The target is a MoaD/ThiS family protein from Methanomicrobiaceae, and the binder is a nanobody, numbered sequentially along its chain. Every structure and outcome here is a computed prediction, untested by experiment.

Target sequence: MPGLRPSACDDGGDQSMKIHIRAFARFREDFGERTDLTVPDACTLPDALRELTALKGHPETLFDDDGAVKDFVLVMVGGERLAPEDRHARLLAEGDEIVIYPPVSGG

Starting design: QVQLVESGGGLVQPGGRLRLSCAASGFTSPILIMQWYRQSPGTERELVAAIILAFGPTDYGDSVKGRFTISRDNAKTTVYLEMNSLKPEDTATYYCSAHVKLTDYWGRGTQVTVSS

The two are predicted to dock like this:
Amino acid sequence: MPGLRPSACDDGGDQSMKIHIRAFARFREDFGERTDLTVPDACTLPDALRELTALKGHPETLFDDDGAVKDFVLVMVGGERLAPEDRHARLLAEGDEIVIYPPVSGG
Amino acid sequence: QVQLVESGGGLVQPGGRLRLSCAASGFTSPILIMQWYRQSPGTERELVAAIILAFGPTDYGDSVKGRFTISRDNAKTTVYLEMNSLKPEDTATYYCSAHVKLTDYWGRGTQVTVSS
């Protein structure tokens, strides 16, 4: 059976890169403060976050029912905030740092 | 010459308050996150408070939530930790940290001692 997994990053491909995830608040509790991932060169932001949840659990914490990263999660890549509409196809680069922060509650 | 300089530590009685400051200088890349950690002898460093400098969201350790407040100055070069209702358990060396991309920079720490 062919092992095509376009949404999941796997370090069994041709070229790979290292990326870093920094999690805050309750995300720190669920995913750990810092996680290093080795991902394929064509890995997107959502794919990297999917790999994080595959390793650490809690996919419902980051993803909505449609499989997209929840709009109200704060996501930064390389120090730049990514608006929800820019996340779906955002390609990552070697050494990128993804910062995730849960929504700031009104209470 | 990257520097993080903590100040404001000292000896205070239980129930008292202190305000720690951390002044950042010499950074050529934007600081993304400023943080306070603390460590008592024989323990691991624990997160006290953090702030994402550009946008303002904060994070607090459970033991200090509601008692401590992290804030930043308008220039985003100094962060503060306002510590209220201090307890003996808060006795520790408090370290300022600046997160720049993949690198954490650390200050030397400032001692806070809460004792009668």

The nanobody starts with all three CDR loops on the target. In CDR1, L32 and I33 lie against the target's G79 and F24. In CDR2, I52 meets the target's L74 and Y101, F55 its R81, P57 its L74 and V104, and D59 its A25. In CDR3, H99 hydrogen-bonds to the target's E97, L102 rests on its H20 and E97, and D104 forms a salt bridge with its R34. Framework L47 touches the target's R28. Each round alters the parent sequence, meaning the best design up to that point, and is compared with it. Substitutions are always in the binder.

Problem: In round 1, is complex formation predicted to be favoured or disfavoured by D59->E?

Solution: Disfavoured. The CDR2 aspartate sits against the target's A25, while the glutamate variant cannot be placed reliably on the target. The charge is unchanged, so the extra length may be the difficulty.

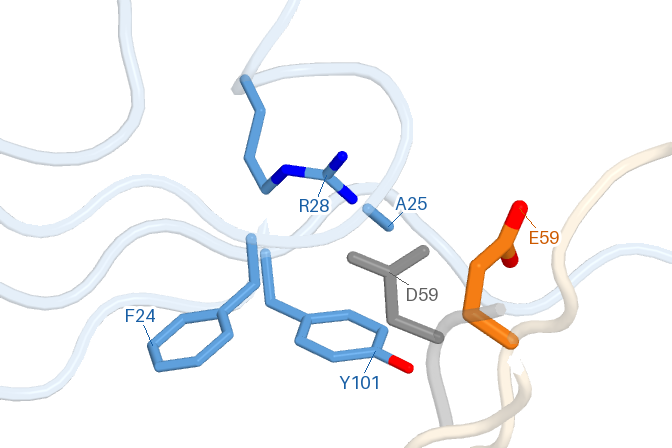
D59->E near the target's F24, A25, R28 and Y101, with the old side chain gray, the new one orange and target residues blue. In every panel, a dashed line is a polar contact in that particular model; the text goes by what most predictions agree on, which may be fewer bonds.

Problem: In round 2, how would you characterise the modelled impact of F55->Q + D104->W on the bound state?

Solution: It is strongly destabilised. The substitutions remove an aromatic ring from the target's R81 and an acid from its R34. No dependable binding geometry emerges, and either loss could be responsible.

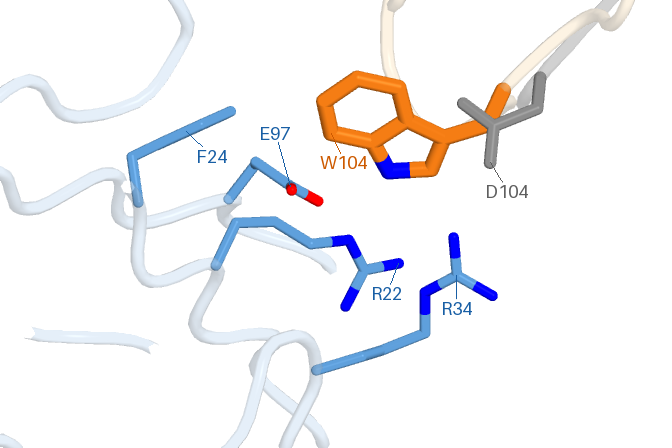
D104->W near the target's R22, F24, R34 and E97.

Problem: In round 3, how does I33->M + L102->P compare with the parent sequence in predicted affinity?

Solution: It falls short. In the parent, I33 touches the target's F24, and L102 its H20 and E97. The variant's placement is uncertain. Proline could distort CDR3, but its effect cannot be separated from the methionine's.

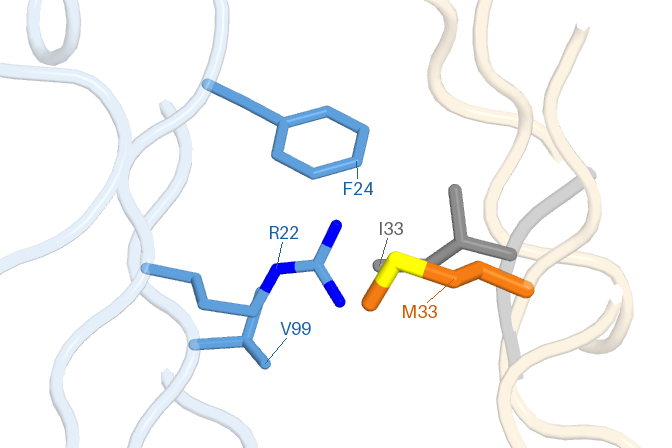
I33->M near the target's R22, F24 and V99.

Problem: In round 4, does I33->T + P57->S send predicted binding up, down or leave it flat?

Solution: Down. Small polar side chains replace nonpolar ones that meet the target's F24, L74 and V104. Weaker hydrophobic contact is plausible, though the variant yields no trustworthy arrangement to inspect.

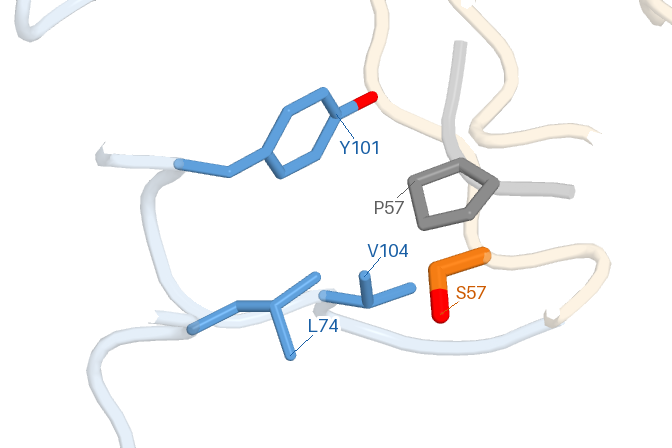
P57->S near the target's L74, Y101 and V104.

Problem: In round 5, is complex formation expected to be favoured or disfavoured by L32->N + A54->V?

Solution: Favoured, and both substitutions are kept. N32 only grazes the target's G79, where leucine made fuller contact, but V54 reaches the target's M76, whereas alanine had no lasting partner. The nanobody repositions: Y37 hydrogen-bonds to the target's R34, I52 meets its F24 and F55 its L74, while P57 leaves its V104. Valine against methionine is an attractive hydrophobic explanation, though neither substitution is tested alone.

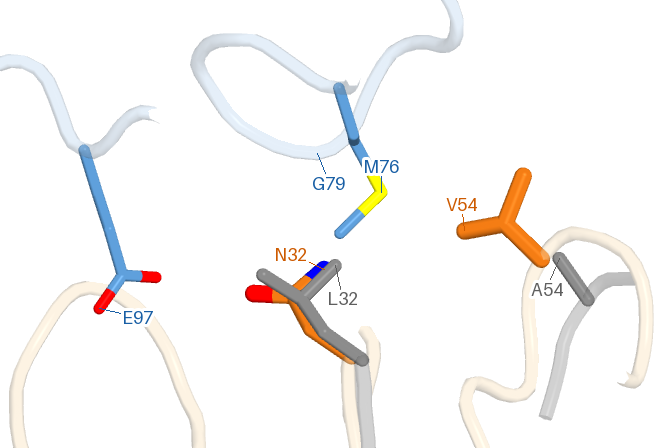
L32->N + A54->V near the target's M76, G79 and E97.

Problem: In round 6, what is the predicted impact of P57->A on the bound state?

Solution: It is stabilised, and A57 joins the parent sequence. Alanine touches the target's Y101 just as proline does. The gains lie elsewhere: F55 adds the target's V75 and Y101, and N32 reaches its M76. Removing the proline ring may let CDR2 settle more closely.

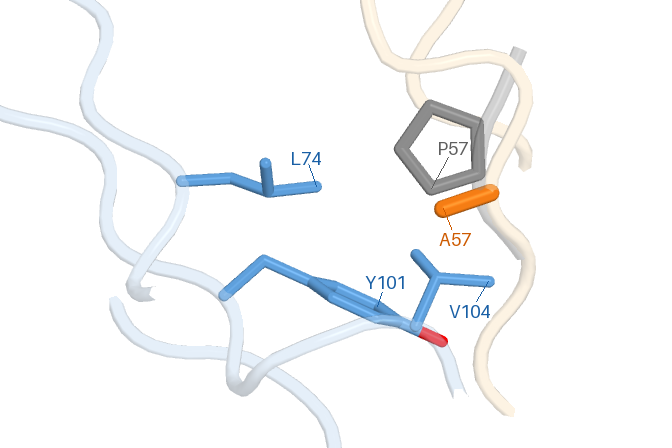
P57->A near the target's L74, Y101 and V104.

Problem: In round 7, how does the predicted affinity of F55->D + D104->N compare with the parent's?

Solution: It falls far short. F55 spans the target's L74, V75, M76, R81 and Y101. Aspartate forms a salt bridge with that R81 and a hydrogen bond with that Y101, but abandons the three nonpolar residues. Neutral N104 loses the salt bridge to the target's R34, only brushing it and R22. The binder's V54 also leaves the target's M76, and hydrogen bonds from its Y37 and T58 disappear. The new polar contacts apparently cannot repay the combined losses.

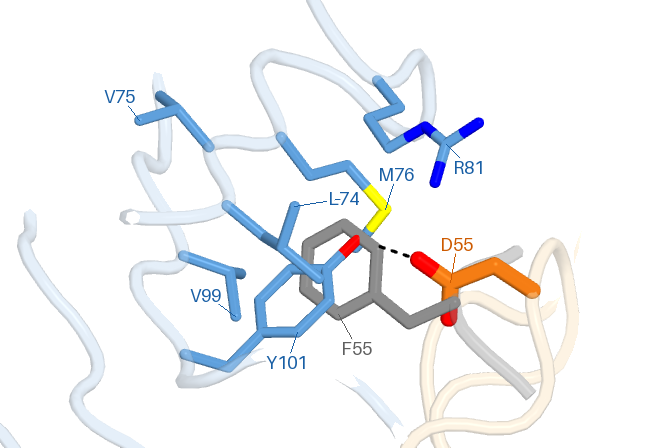
F55->D near the target's L74, V75, M76, R81 and Y101.

Problem: In round 8, up, down or flat: how does I33->L + D59->N affect modelled binding?

Solution: Sharply down. In the parent, both positions touch the target's F24, and D59 also hydrogen-bonds to the backbone of its A25 and forms a salt bridge with its R28. Asparagine lacks the charge for that bridge, and leucine branches differently from isoleucine. Either could matter, as the variant has no reliable placement.

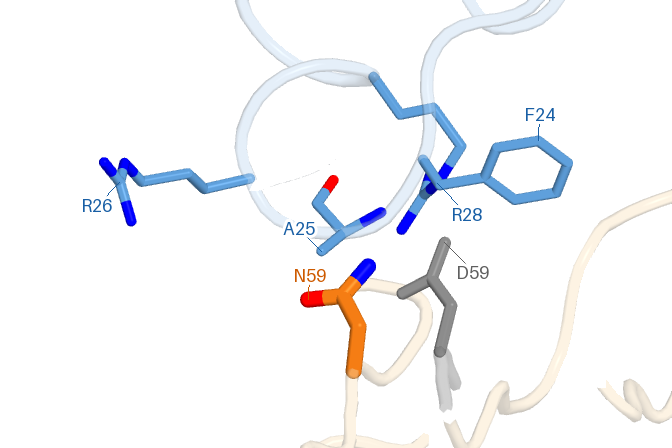
D59->N near the target's F24, A25, R26 and R28.

Problem: In round 9, is complex formation predicted to be favoured or disfavoured by F55->I?

Solution: Strongly disfavoured. Of the broad patch that phenylalanine covers, isoleucine keeps only a faint contact with the target's L74. The binder's N32 and V54 also lose the target's M76. Hydrophobicity alone seems insufficient here; the ring's reach and flat shape probably count.

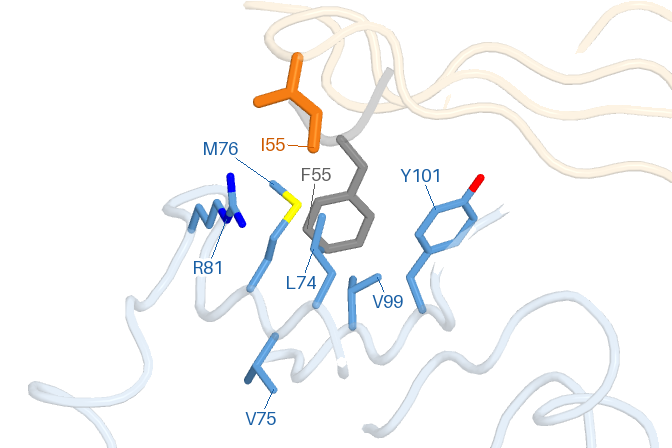
F55->I near the target's L74, V75, M76, R81 and Y101.

Problem: In round 10, how would you describe the computed effect of N32->M + A57->E on the bound state?

Solution: It is stabilised, and both substitutions carry forward. Asparagine touches only the target's M76, whereas the longer, nonpolar methionine covers M76, G79 and V99. Position 57 moves from the target's Y101 to its V104. As the nanobody reseats, D59 hydrogen-bonds to the target's Y101 and Q35 rests on its F24, while Q35 and Y37 give up hydrogen bonds to its R22, E33 and R34. Wider nonpolar coverage may outweigh those losses, but the credit belongs to the pair.

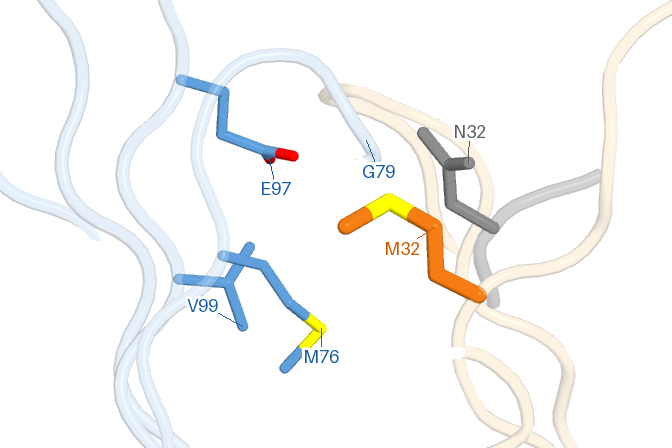
N32->M near the target's M76, G79, E97 and V99.

Problem: In round 11, how does E57->D + K101->Y measure up to the parent sequence in expected affinity?

Solution: It falls well below it. D57 retains the target's V104 and adds a salt bridge to its R81. In CDR3, tyrosine keeps lysine's contact with the target's E97 and hydrogen-bonds to the backbone of its G95. However, V54 loses the target's M76 and R81, and F55 its L74. The new bonds may come at the expense of the CDR2 fit, and losing a positive charge beside E97 could also hurt.

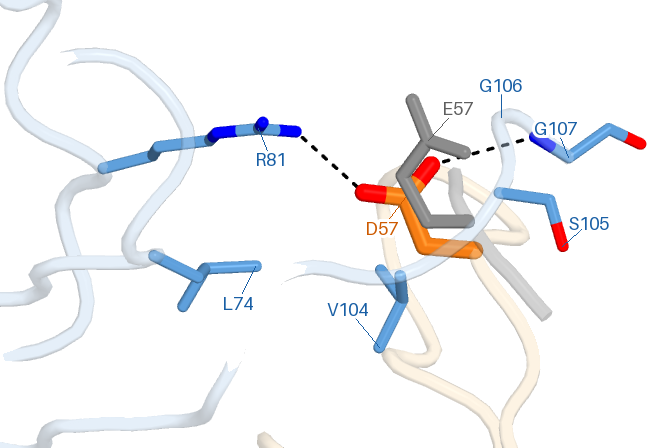
E57->D near the target's L74, R81 and V104.

Problem: In round 12, does predicted binding go up, down or stay flat with A50->L + T58->P?

Solution: Far down. In CDR2, A50 touches the target's Y101 and T58 skims its V104. Neither replacement holds a lasting contact, and V54 comes away from the target's M76 and R81. Extra bulk or a constrained backbone could be displacing the loop.

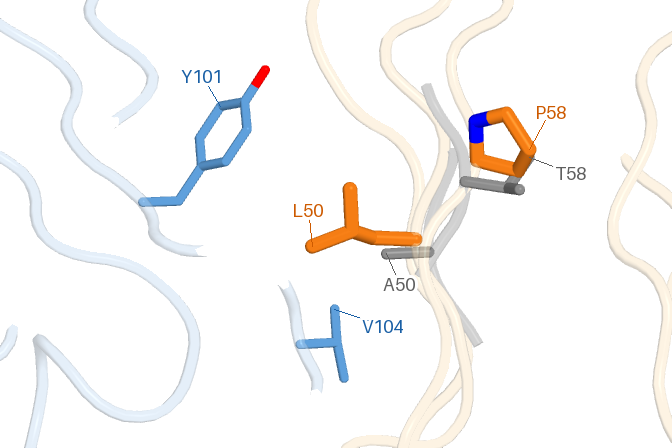
A50->L + T58->P near the target's Y101 and V104.

Problem: In round 13, is complex formation expected to be favoured or disfavoured by V54->Q?

Solution: Heavily disfavoured. Valine nestles against the target's M76, E80 and R81, while glutamine finds no stable partner. The nanobody moves, taking M32 off the target's V99, breaking D59's hydrogen bond to its Y101, and bringing D62 near its similarly charged E29. This site appears to suit a compact nonpolar side chain.

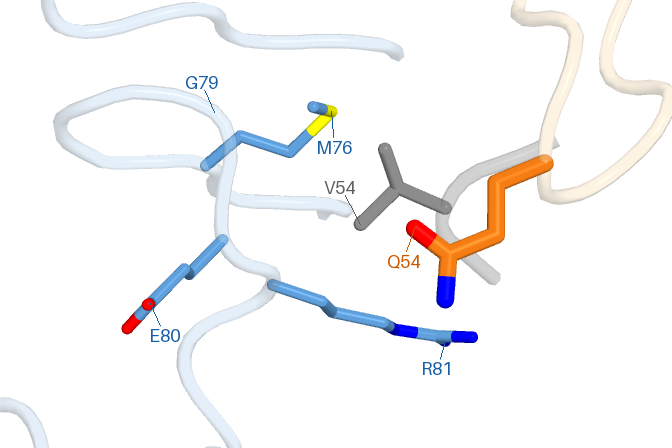
V54->Q near the target's M76, G79, E80 and R81.

Problem: In round 14, how would you characterise the modelled impact of K101->R on the bound state?

Solution: It is essentially unaltered, so the parent stands. Lysine lies against the target's E97, while arginine instead hydrogen-bonds to the backbone of its G95. With the charge preserved, this looks like an even trade.

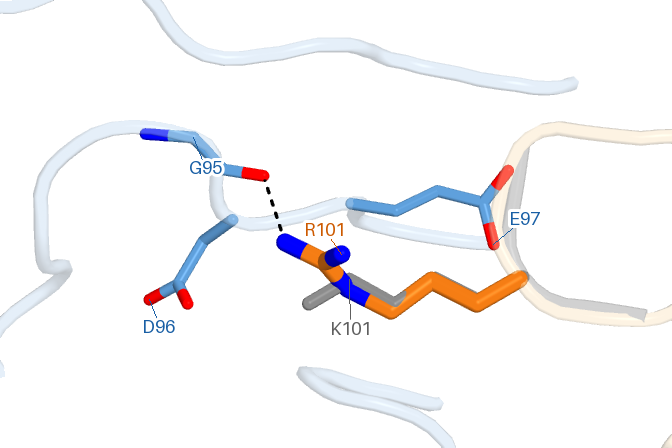
K101->R near the target's G95, D96 and E97.

Problem: In round 15, how does T103->G compare with the parent sequence in predicted affinity?

Solution: It matches the parent closely and is not kept. Neither residue at this CDR3 position engages the target consistently, which may explain the tolerance. Elsewhere, I33 gains the target's M76, H99 loses a hydrogen bond to its R22, and D104 escapes an unfavourable approach to its E33.

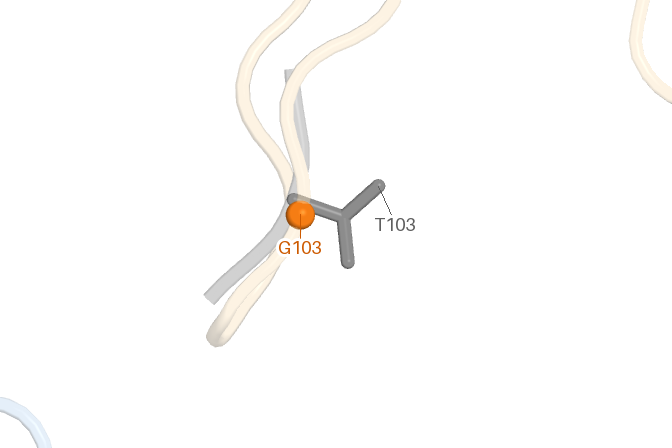
T103->G, with no target residue near enough to be drawn.

Problem: In round 16, up, down or flat: what does I33->S do to computed binding?

Solution: Steeply down. Isoleucine leans on the target's F24, which serine scarcely reaches. The nanobody slides, gaining some contacts but separating M32 from the target's V99, Q35 from its F24, and breaking D59's hydrogen bond to its Y101. A small polar residue probably leaves the aromatic ring poorly covered.

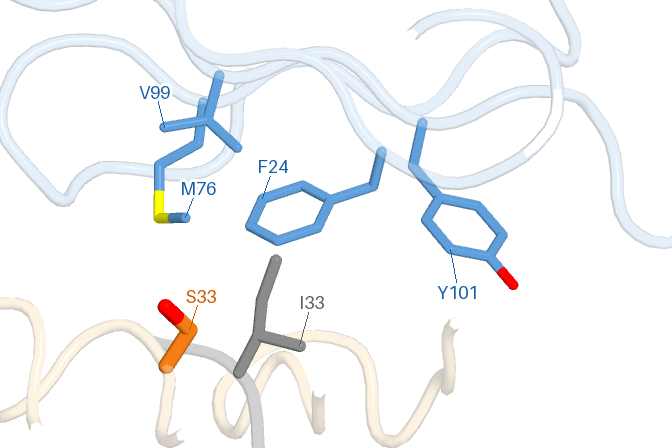
I33->S near the target's F24, M76, V99 and Y101.

Problem: In round 17, is complex formation predicted to be favoured or disfavoured by I33->W + L102->M?

Solution: Neither; it is about the same, and the parent is retained. Tryptophan keeps the target's F24 and adds its R22 and V99. M102 reproduces leucine's contacts with the target's H20 and E97, including a backbone hydrogen bond. The nanobody shifts, losing the same M32, Q35 and D59 interactions as in round 16, but the large ring may make up for them where serine cannot.

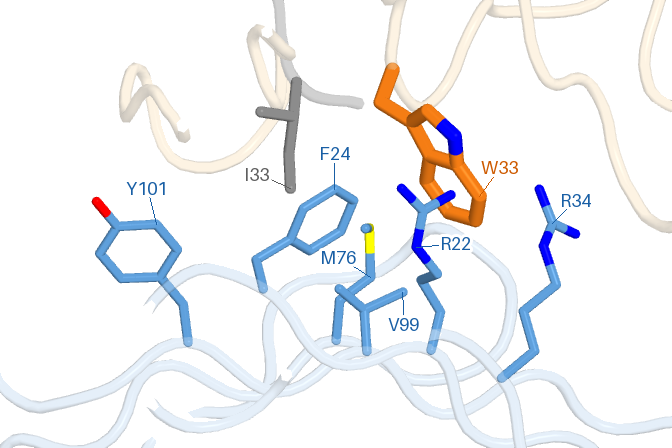
I33->W near the target's R22, F24 and V99.

Problem: In round 18, what is the predicted impact of T58->I + K101->R on the bound state?

Solution: It is stabilised, and both substitutions are kept. I58, like threonine, only skims the target's V104. R101 now both hydrogen-bonds to the backbone of the target's G95 and retains its E97, while H99 loses a hydrogen bond to its R22. Since K101->R alone makes little difference, the gain presumably needs I58, alone or in combination, though that residue's contacts do not explain why.

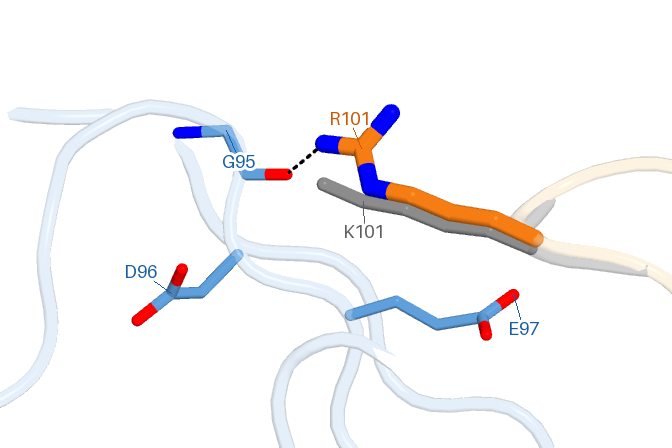
K101->R near the target's G95, D96 and E97.

The round 18 design is the best overall, with a confidently modelled interface and far better predicted binding than the start. Its net substitutions are L32->M + A54->V + P57->E + T58->I + K101->R.

Final design: QVQLVESGGGLVQPGGRLRLSCAASGFTSPIMIMQWYRQSPGTERELVAAIILVFGEIDYGDSVKGRFTISRDNAKTTVYLEMNSLKPEDTATYYCSAHVRLTDYWGRGTQVTVSS

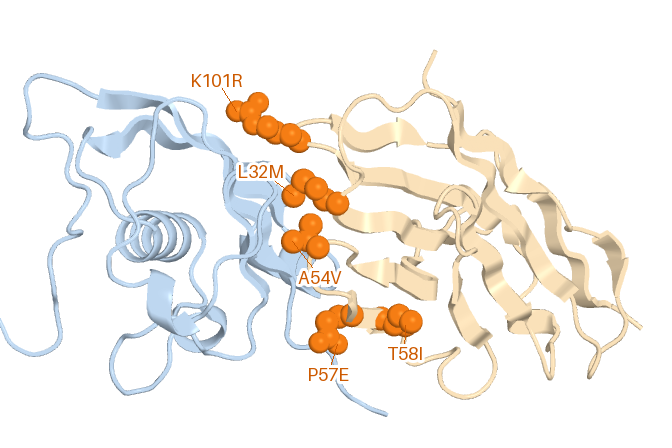
The whole final complex, with the target pale blue, the binder pale orange and side chains that differ from the start as orange spheres.

The predictions favour a binder that covers the target's largely nonpolar patch of F24, L74, V75, M76, V99 and Y101. In this nanobody, that means a long nonpolar M32 across the target's M76 and V99, a substantial hydrophobic residue at 33 against its F24, and a close-fitting CDR2, with I52, compact V54 and aromatic F55 around its L74, M76 and R81.

Around that core, the favoured design places E57 against the target's V104, D59 in a hydrogen bond with its Y101, and D104 in a salt bridge with its R34, although D104 is never varied alone. Binder H99, a basic residue at 101 and a nonpolar one at 102 gather around the target's E97, while position 103 appears tolerant.

The predictions argue against serine at binder position 33, glutamine at 54, isoleucine at 55 and, at least in the starting design, lengthening D59. Proline at 58 or 102 is suspect, though seen only in pairs. Above all, they discourage accepting a new salt bridge or hydrogen bond when V54 and F55 lose their hold on the target.